# Designing a minibinder against a BON domain-containing protein

The target was a BON domain-containing protein from Pseudomonadota.

Target sequence: MCRPSLGVVGLSNDITIKPRPNTSEIRDNILVALDRARFDPASITVTAQGGKVNLTGSVESWYEREEASAAAWAAPGTTSVNNKITVA

Starting binder sequence: SSSSEAADVKLTEEEAAEIFERVVDEKHPELKGPDGKGLRVRVRPDEDYPLRITVTLPEGVFPAMMAPAASDARKALAAAGAPDEAVGFSAD

Folding the sequences together gives this model.
């Protein structure tokens, strides 16, 4: 009876992969997307708890605020986005 | 002007749901899925917002599609009396 940790066995057949986001993966994906959109990383603070994402900070336009929210929604595992970014 | 602050509890949960649904119907029909019938909206208070708008996404619709709809819904909700800080969005 062999049960190494978690039973990592199937390789070409999918192991049961749940859509359960890691908080750091969600946050990192959002930060990458914001960097690609040329956001100043100091202007926006991203936090994630489970699938709940909070965005705070400020941007120069509604377009940027909307784009930041879109980056958050696009991250796998996001289930809610609290967009608290202000437009300066 | 300051009249918008008086609307921090102006909308009921049902009114907020109706406004979100109208925004989807008018500007973001993709959220209704390929059948055009799948949008389910529930609005309840939670620890962050008095109006948490939760959308059950139909088959073929994914959370990234929420972003433009939520953005337009915030504008419509603010005009109807729910400022941005009163409204949050979730998808399940």
């Amino acid at each position: 009876m062999c049960r190494p940790s978690l039973g990592v066995v199937g390789l070409s057949n999918d192991i049961t992969i749940k859509p359960r986001p890691n908080t750091s993966e969600i946050r990192d994906n959002i930060l990458v997307a914001l960097d690609r959109a040329r956001f100043d990383p100091a202007s926006i603070t991203v936090t994630a708890q489970g699938g709940k994402v909070n965005l705070t900070g400020s941007v120069e336009s509604w377009y940027e605020r909307e784009e930041a929210s879109a980056a958050a929604w696009a991250a796998p595992g996001t289930t809610s986005v609290n967009n608290k970014i202000t437009v300066a | 002007s300051s009249s918008s602050e008086a609307a921090d509890v102006k909308l009921t949960e049902e009114e907020a749901a109706e406004i979100f649904e109208r925004v989807v119907d008018e500007k973001h029909p993709e959220l209704k899925g390929p059948d055009g019938k799948g949008l389910r909206v529930r609005v309840r208070p939670d620890e962050d917002y008095p109006l948490r708008i939760t959308v059950t996404l139909p088959e073929g619709v994914f959370p990234a599609m929420m972003a433009p709809a939520a953005s337009d819904a915030r504008k419509a909700l603010a005009a109807a009396g729910a400022p941005d800080e009163a409204v949050g969005f979730s998808a399940d």

All structures and outcomes below were computed rather than measured, so real binding may differ.

## 1. S2P and A67G

The binder's S2, in a loop, had no steady contact with the target, while A67, in helix 3, rested against target A70 and W73. The mutant carrying S2P and A67G was predicted to improve binding and became the parent sequence.

P2 also stayed out of contact, and G67 only grazed the two target residues. Removing the methyl group may have let the helix settle more comfortably, though neither substitution was tested alone.

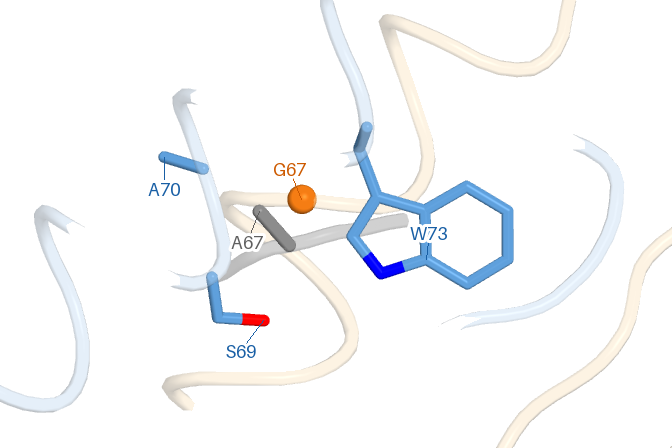
A67G beside target S69, A70 and W73, with the old side chain gray, the new one orange and target residues blue. These views use one predicted model apiece and draw its polar contacts as dashes; some don't hold up in repeat predictions, and the text doesn't count them.

## 2. A64M and S71D

In helix 3, A64 brushed target W73 and A74, and S71 hydrogen-bonded to target E66. Relative to the parent sequence, A64M with S71D was expected to bind far worse and was dropped.

M64 leaned on target A74, while D71 put a negative charge beside target E66. Repulsion between the carboxylates was a likely cause, although methionine's bulk may have contributed.

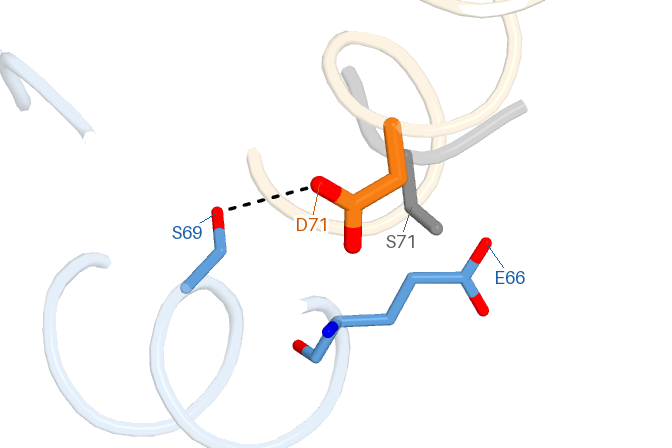
S71D with target E66 and S69.

## 3. S90F and A91L

In strand 3, S90 lay against target S80, while A91 touched target W73 and shared a backbone hydrogen bond with target T79. Together, S90F and A91L badly hurt predicted binding and were not kept.

The mutant could not be placed reliably on the target. Two larger side chains may have crowded the strand pairing, but no contacts were available to confirm this.

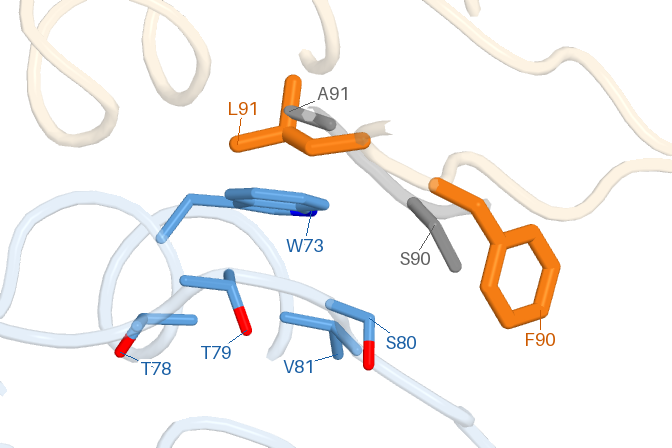
S90F and A91L with target W73, T79 and S80.

## 4. R52Q and G67A

R52, in strand 2, hydrogen-bonded to target N82 despite the nearby positive charge of target K52, and G67 skimmed target A70 and W73. R52Q with G67A greatly worsened modelled binding, so the parent sequence stayed.

No dependable binding arrangement emerged. Because the starting design had formed an interface with A67, losing the arginine's hydrogen bond was plausibly part of the problem.

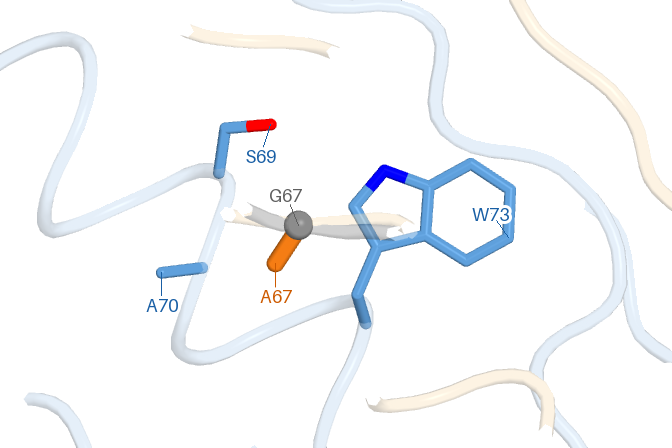
G67A laid onto the parent's pose, near target S69, A70 and W73.

## 5. R74K and A91L

R74, in helix 3, sat close to the similarly charged target R65, and A91 met target W73 and T79. Compared with the parent sequence, R74K with A91L was predicted to bind far worse and was discarded.

K74 preserved the charge conflict, while L91 kept alanine's contacts and pressed against target T79. Binder A64 gained contact with target A74, but D48 lost its hydrogen bond to target N82, and P63 and D84 lost their packing against target W73 and R65, respectively. These scattered losses suggested a poorer overall fit.

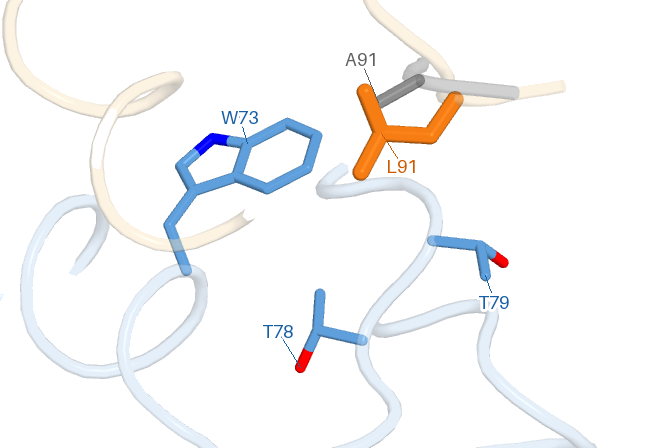
A91L with target W73, T78 and T79.

## 6. R52V and D84E

R52 hydrogen-bonded to target N82, and loop residue D84 lay against target W62 and R65, forming a salt bridge with the latter. R52V with D84E severely hurt computed binding and was left behind.

The binder's position became uncertain. Valine's side chain cannot hydrogen-bond, and glutamate's extra length may have misplaced an otherwise suitable charge.

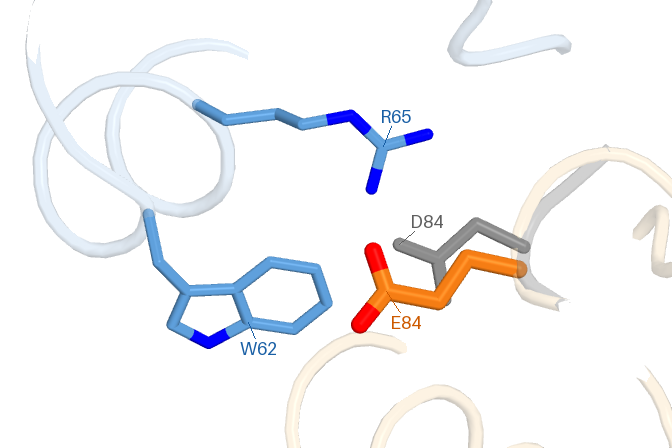
D84E laid onto the parent's pose, near target W62 and R65.

## 7. M65A and R74E

The binder's M65, in helix 3, made no lasting target contact, and R74 still faced target R65. M65A with R74E was predicted to improve binding greatly, and this mutant became the parent sequence.

Binder A65 remained out of contact, but E74 formed a salt bridge with target R65. Elsewhere, A64 settled against target A74, and S71 lost its hydrogen bond to target E66. Turning repulsion into attraction was the most natural explanation, although a contribution from M65A could not be excluded.

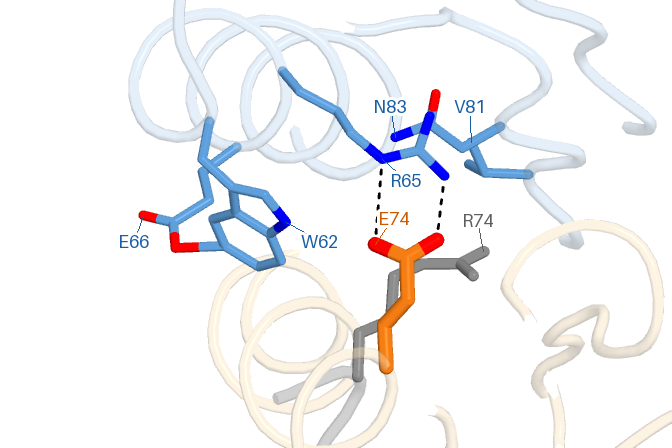
R74E with target W62, R65, E66, V81 and N83.

## 8. M66Q and E74L

The binder's M66, in helix 3, rested on target W73, and E74 paired with target R65. Relative to the new parent sequence, M66Q with E74L was expected to bind far worse and was rejected.

The prediction gave no trustworthy complex. Leucine cannot form a salt bridge, and polar glutamine probably suited the tryptophan ring less well than methionine.

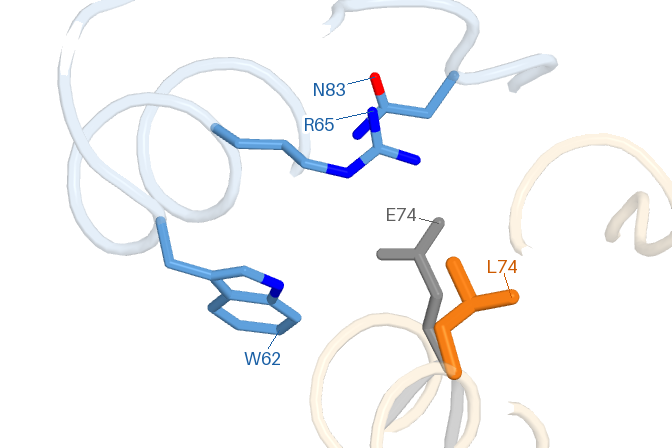
E74L laid onto the parent's pose, near target W62, R65 and N83.

## 9. R52K and P63L

R52 hydrogen-bonded to target N82, and P63, in helix 3, touched target W73. R52K with P63L sharply reduced predicted binding and was not retained.

K52 merely brushed target S80, while L63 still met target W73. The hydrogen bond to target N82 from binder D48 gave way to one from Y49, and binder F89 replaced A91 against target W73. Positive charge alone apparently could not reproduce arginine's interaction, though the leucine may also have disturbed the fit.

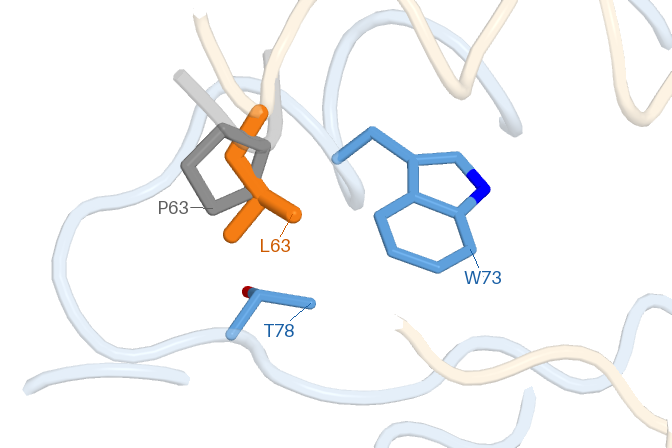
P63L with target W73 and T78.

## 10. R52V and S71H

R52 reached target N82, and S71 was tucked against target E66. Combining R52V with S71H made modelled binding much worse, leaving the parent sequence in place.

The mutant found no convincing position. Loss of the arginine's hydrogen bond, crowding by the histidine ring, or both could have been responsible.

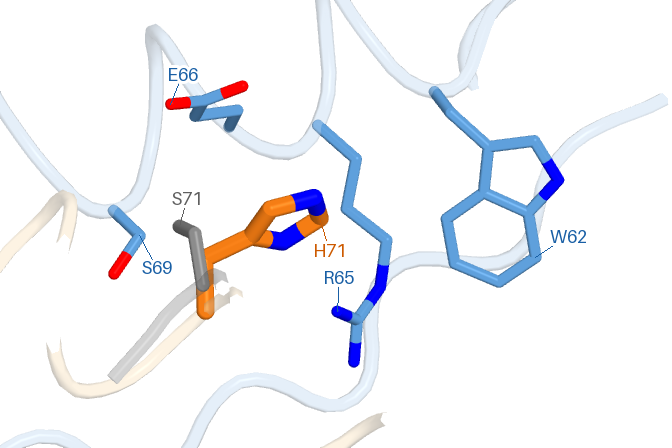
S71H with target W62, R65, E66 and S69.

## 11. A70Y and E74D

The binder's A70, in helix 3, lightly touched target W73, and E74 bridged to target R65. Against the parent sequence, A70Y with E74D was predicted to bind far worse and was set aside.

Its contacts could not be assigned reliably. Aspartate kept the charge but may have been too short, while tyrosine may have lacked room beside the tryptophan.

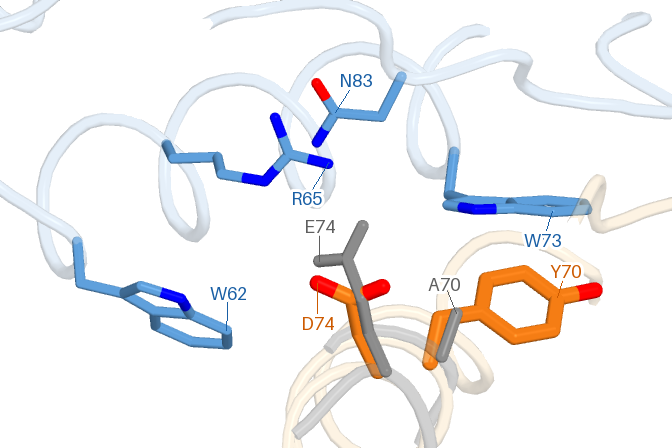
A70Y and E74D laid onto the parent's pose, near target W62, R65, W73 and N83.

## 12. Y49H and S71F

Loop residue Y49 leaned on target N82, and S71 on target E66. Y49H with S71F hurt expected binding substantially and went no further.

H49 hydrogen-bonded to target N82, F71 lay against target E66, and binder F89 reached target W73. However, binder D48 and R52 lost their hydrogen bonds to target N82, and binder K75 lost a salt bridge with target E66. The new contacts seemingly could not repay those polar losses.

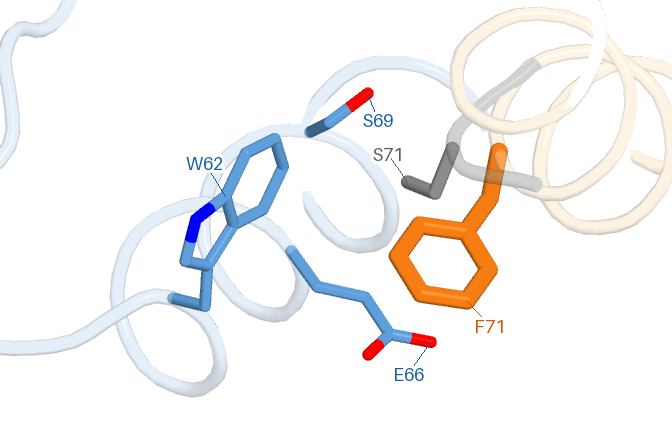
S71F with target W62, E66 and S69.

## 13. R52V and S90F

R52 hydrogen-bonded to target N82, while S90 sat against target S80. R52V with S90F worsened predicted binding by a wide margin and was dropped.

No reliable complex formed in the prediction, as with every earlier mutant containing either substitution. Both may have disrupted recognition of the same target strand.

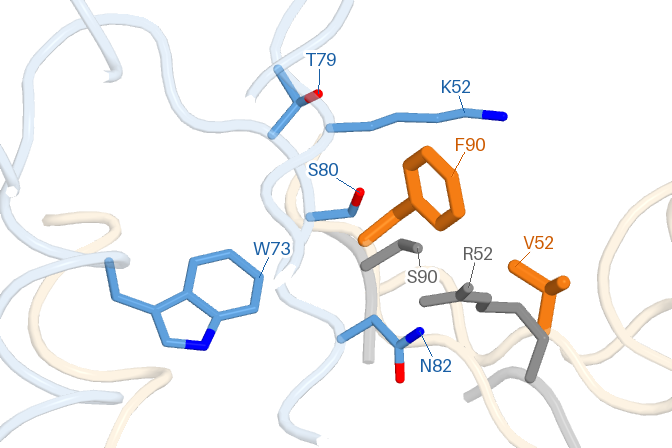
R52V and S90F with target K52, W73, T79, S80 and N82.

## 14. K75Y and A91E

K75, in helix 3, formed a salt bridge with target E66, and A91 contacted target W73 and T79. Relative to the parent sequence, K75Y with A91E was expected to bind worse and was not adopted.

Y75 had no steady partner, E91 preserved alanine's contacts, and binder P63 came away from target W73. The missing salt bridge was a likely cost, perhaps alongside placing a carboxylate against an aromatic ring.

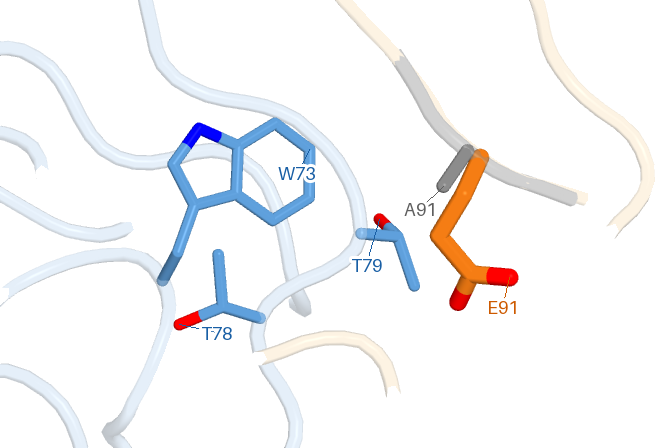
A91E with target W73, T78 and T79.

## 15. P63K and K75W

P63 rested on target W73, and K75 paired with target E66. P63K with K75W strongly hurt computed binding, so neither was kept.

K63 stayed against target W73 and hydrogen-bonded to the backbone of target T78, while W75 only grazed target W62. Binder Y49 replaced D48 and R52 in hydrogen-bonding to target N82, F89 met target W73, and D84 lost its salt bridge with target R65. The broken charge pairs probably outweighed the gains.

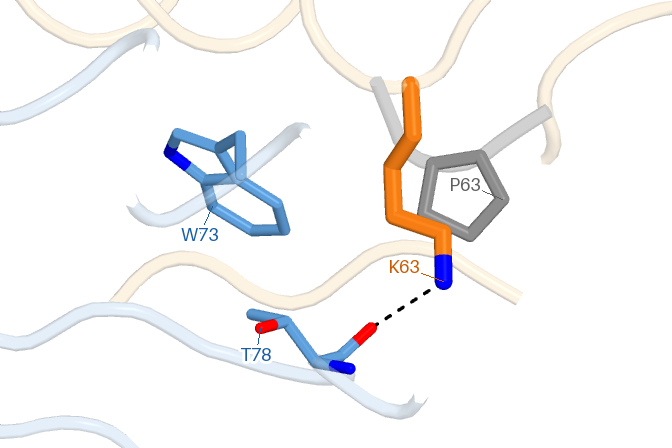
P63K with target W73 and T78.

## 16. Y49D and G67V

Y49 lay against target N82, and G67 skimmed target S69, A70 and W73. Y49D with G67V was predicted to worsen binding greatly and was discarded.

The binder's placement was unresolved. Branched valine may have held the helix away from the target, while aspartate removed an aromatic surface.

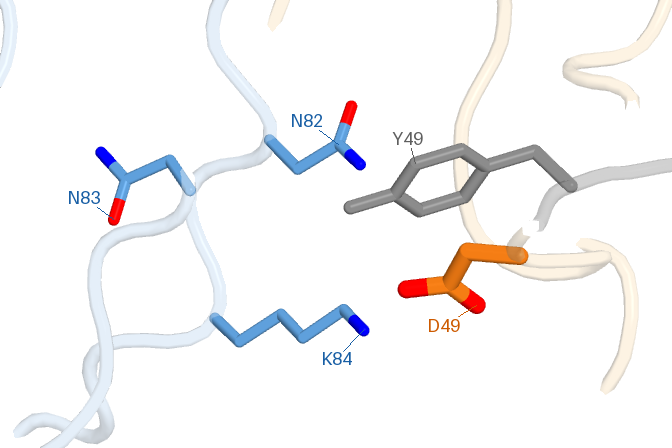
Y49D laid onto the parent's pose, near target N82, N83 and K84.

## 17. K75L and F89M

K75 bridged to target E66, and F89, in strand 3, shared a backbone hydrogen bond with target V81. Compared with the parent sequence, K75L with F89M was modelled as binding far worse and was rejected.

M89 kept the backbone bond, but L75 made no steady contact, the binder shifted, and its D48 stopped hydrogen-bonding to target N82. The lysine may have helped hold the binder's orientation, as might the phenylalanine ring.

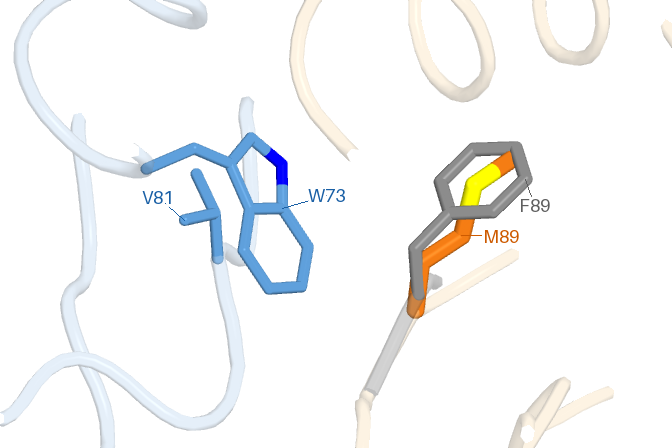
F89M with target W73 and V81.

## 18. Y49D and K75A

Y49 touched target N82, and K75 paired with target E66. Y49D with K75A badly hurt predicted binding, and the parent sequence stood.

No clear docking position emerged. Removing both an aromatic contact and a salt bridge probably weakened separate parts of the interface at once.

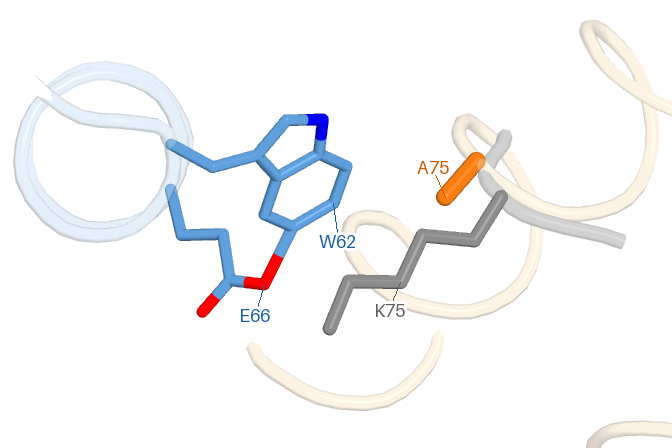
K75A laid onto the parent's pose, near target W62 and E66.

## 19. A64P and A91I

A64 rested against target A74, and A91 met target W73 and T79. A64P with A91I left expected binding about the same, so the parent sequence was retained.

Both positions kept their contacts, with P64 adding packing against target W73 and I91 against target T79, while binder P63 lost touch with target W73. Gains and losses may have cancelled, and bulk alone at position 91 seemed insufficient to explain the earlier A91L mutants.

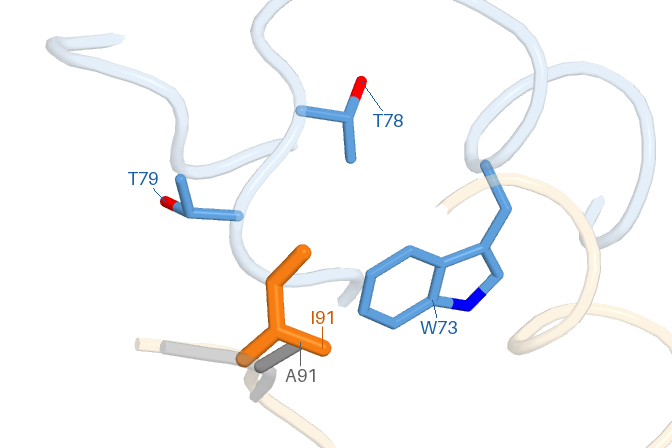
A91I with target W73, T78 and T79.

## The best design and what the target favors

The best design was mutant 7, which carried S2P, M65A, A67G and R74E. It had a confidently modelled interface and was predicted to bind far better than the starting design.

Final binder sequence: SPSSEAADVKLTEEEAAEIFERVVDEKHPELKGPDGKGLRVRVRPDEDYPLRITVTLPEGVFPAAMGPAASDAEKALAAAGAPDEAVGFSAD

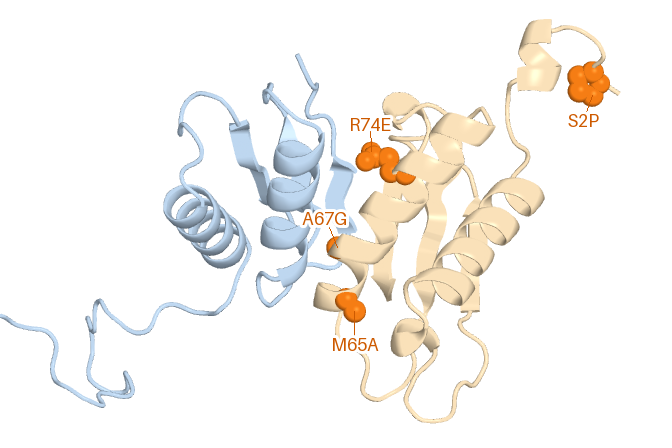
The final complex, with the target pale blue, the binder pale orange and side chains that differ from the start as orange spheres.

The predictions favored complementary charges along the target's helix: binder E74 and D84 facing target R65, and binder K75 facing target E66. They also favored nonpolar P63, A64, M66 and A91 around target W73 and A74, with small residues at binder positions 67, 70 and 71. Along the target's strand, the preferred design paired the backbones of F89 and A91 with target V81 and T79, kept S90 small, and surrounded target N82 with hydrogen-bonding D48 and R52 and aromatic Y49.

The predictions disfavored like charges near target R65 or E66, bulky residues at binder positions 67, 70, 71 or 90, and replacement of binder Y49, R52, E74 or K75. Because every mutant combined two substitutions, each of these single-position preferences remained an inference.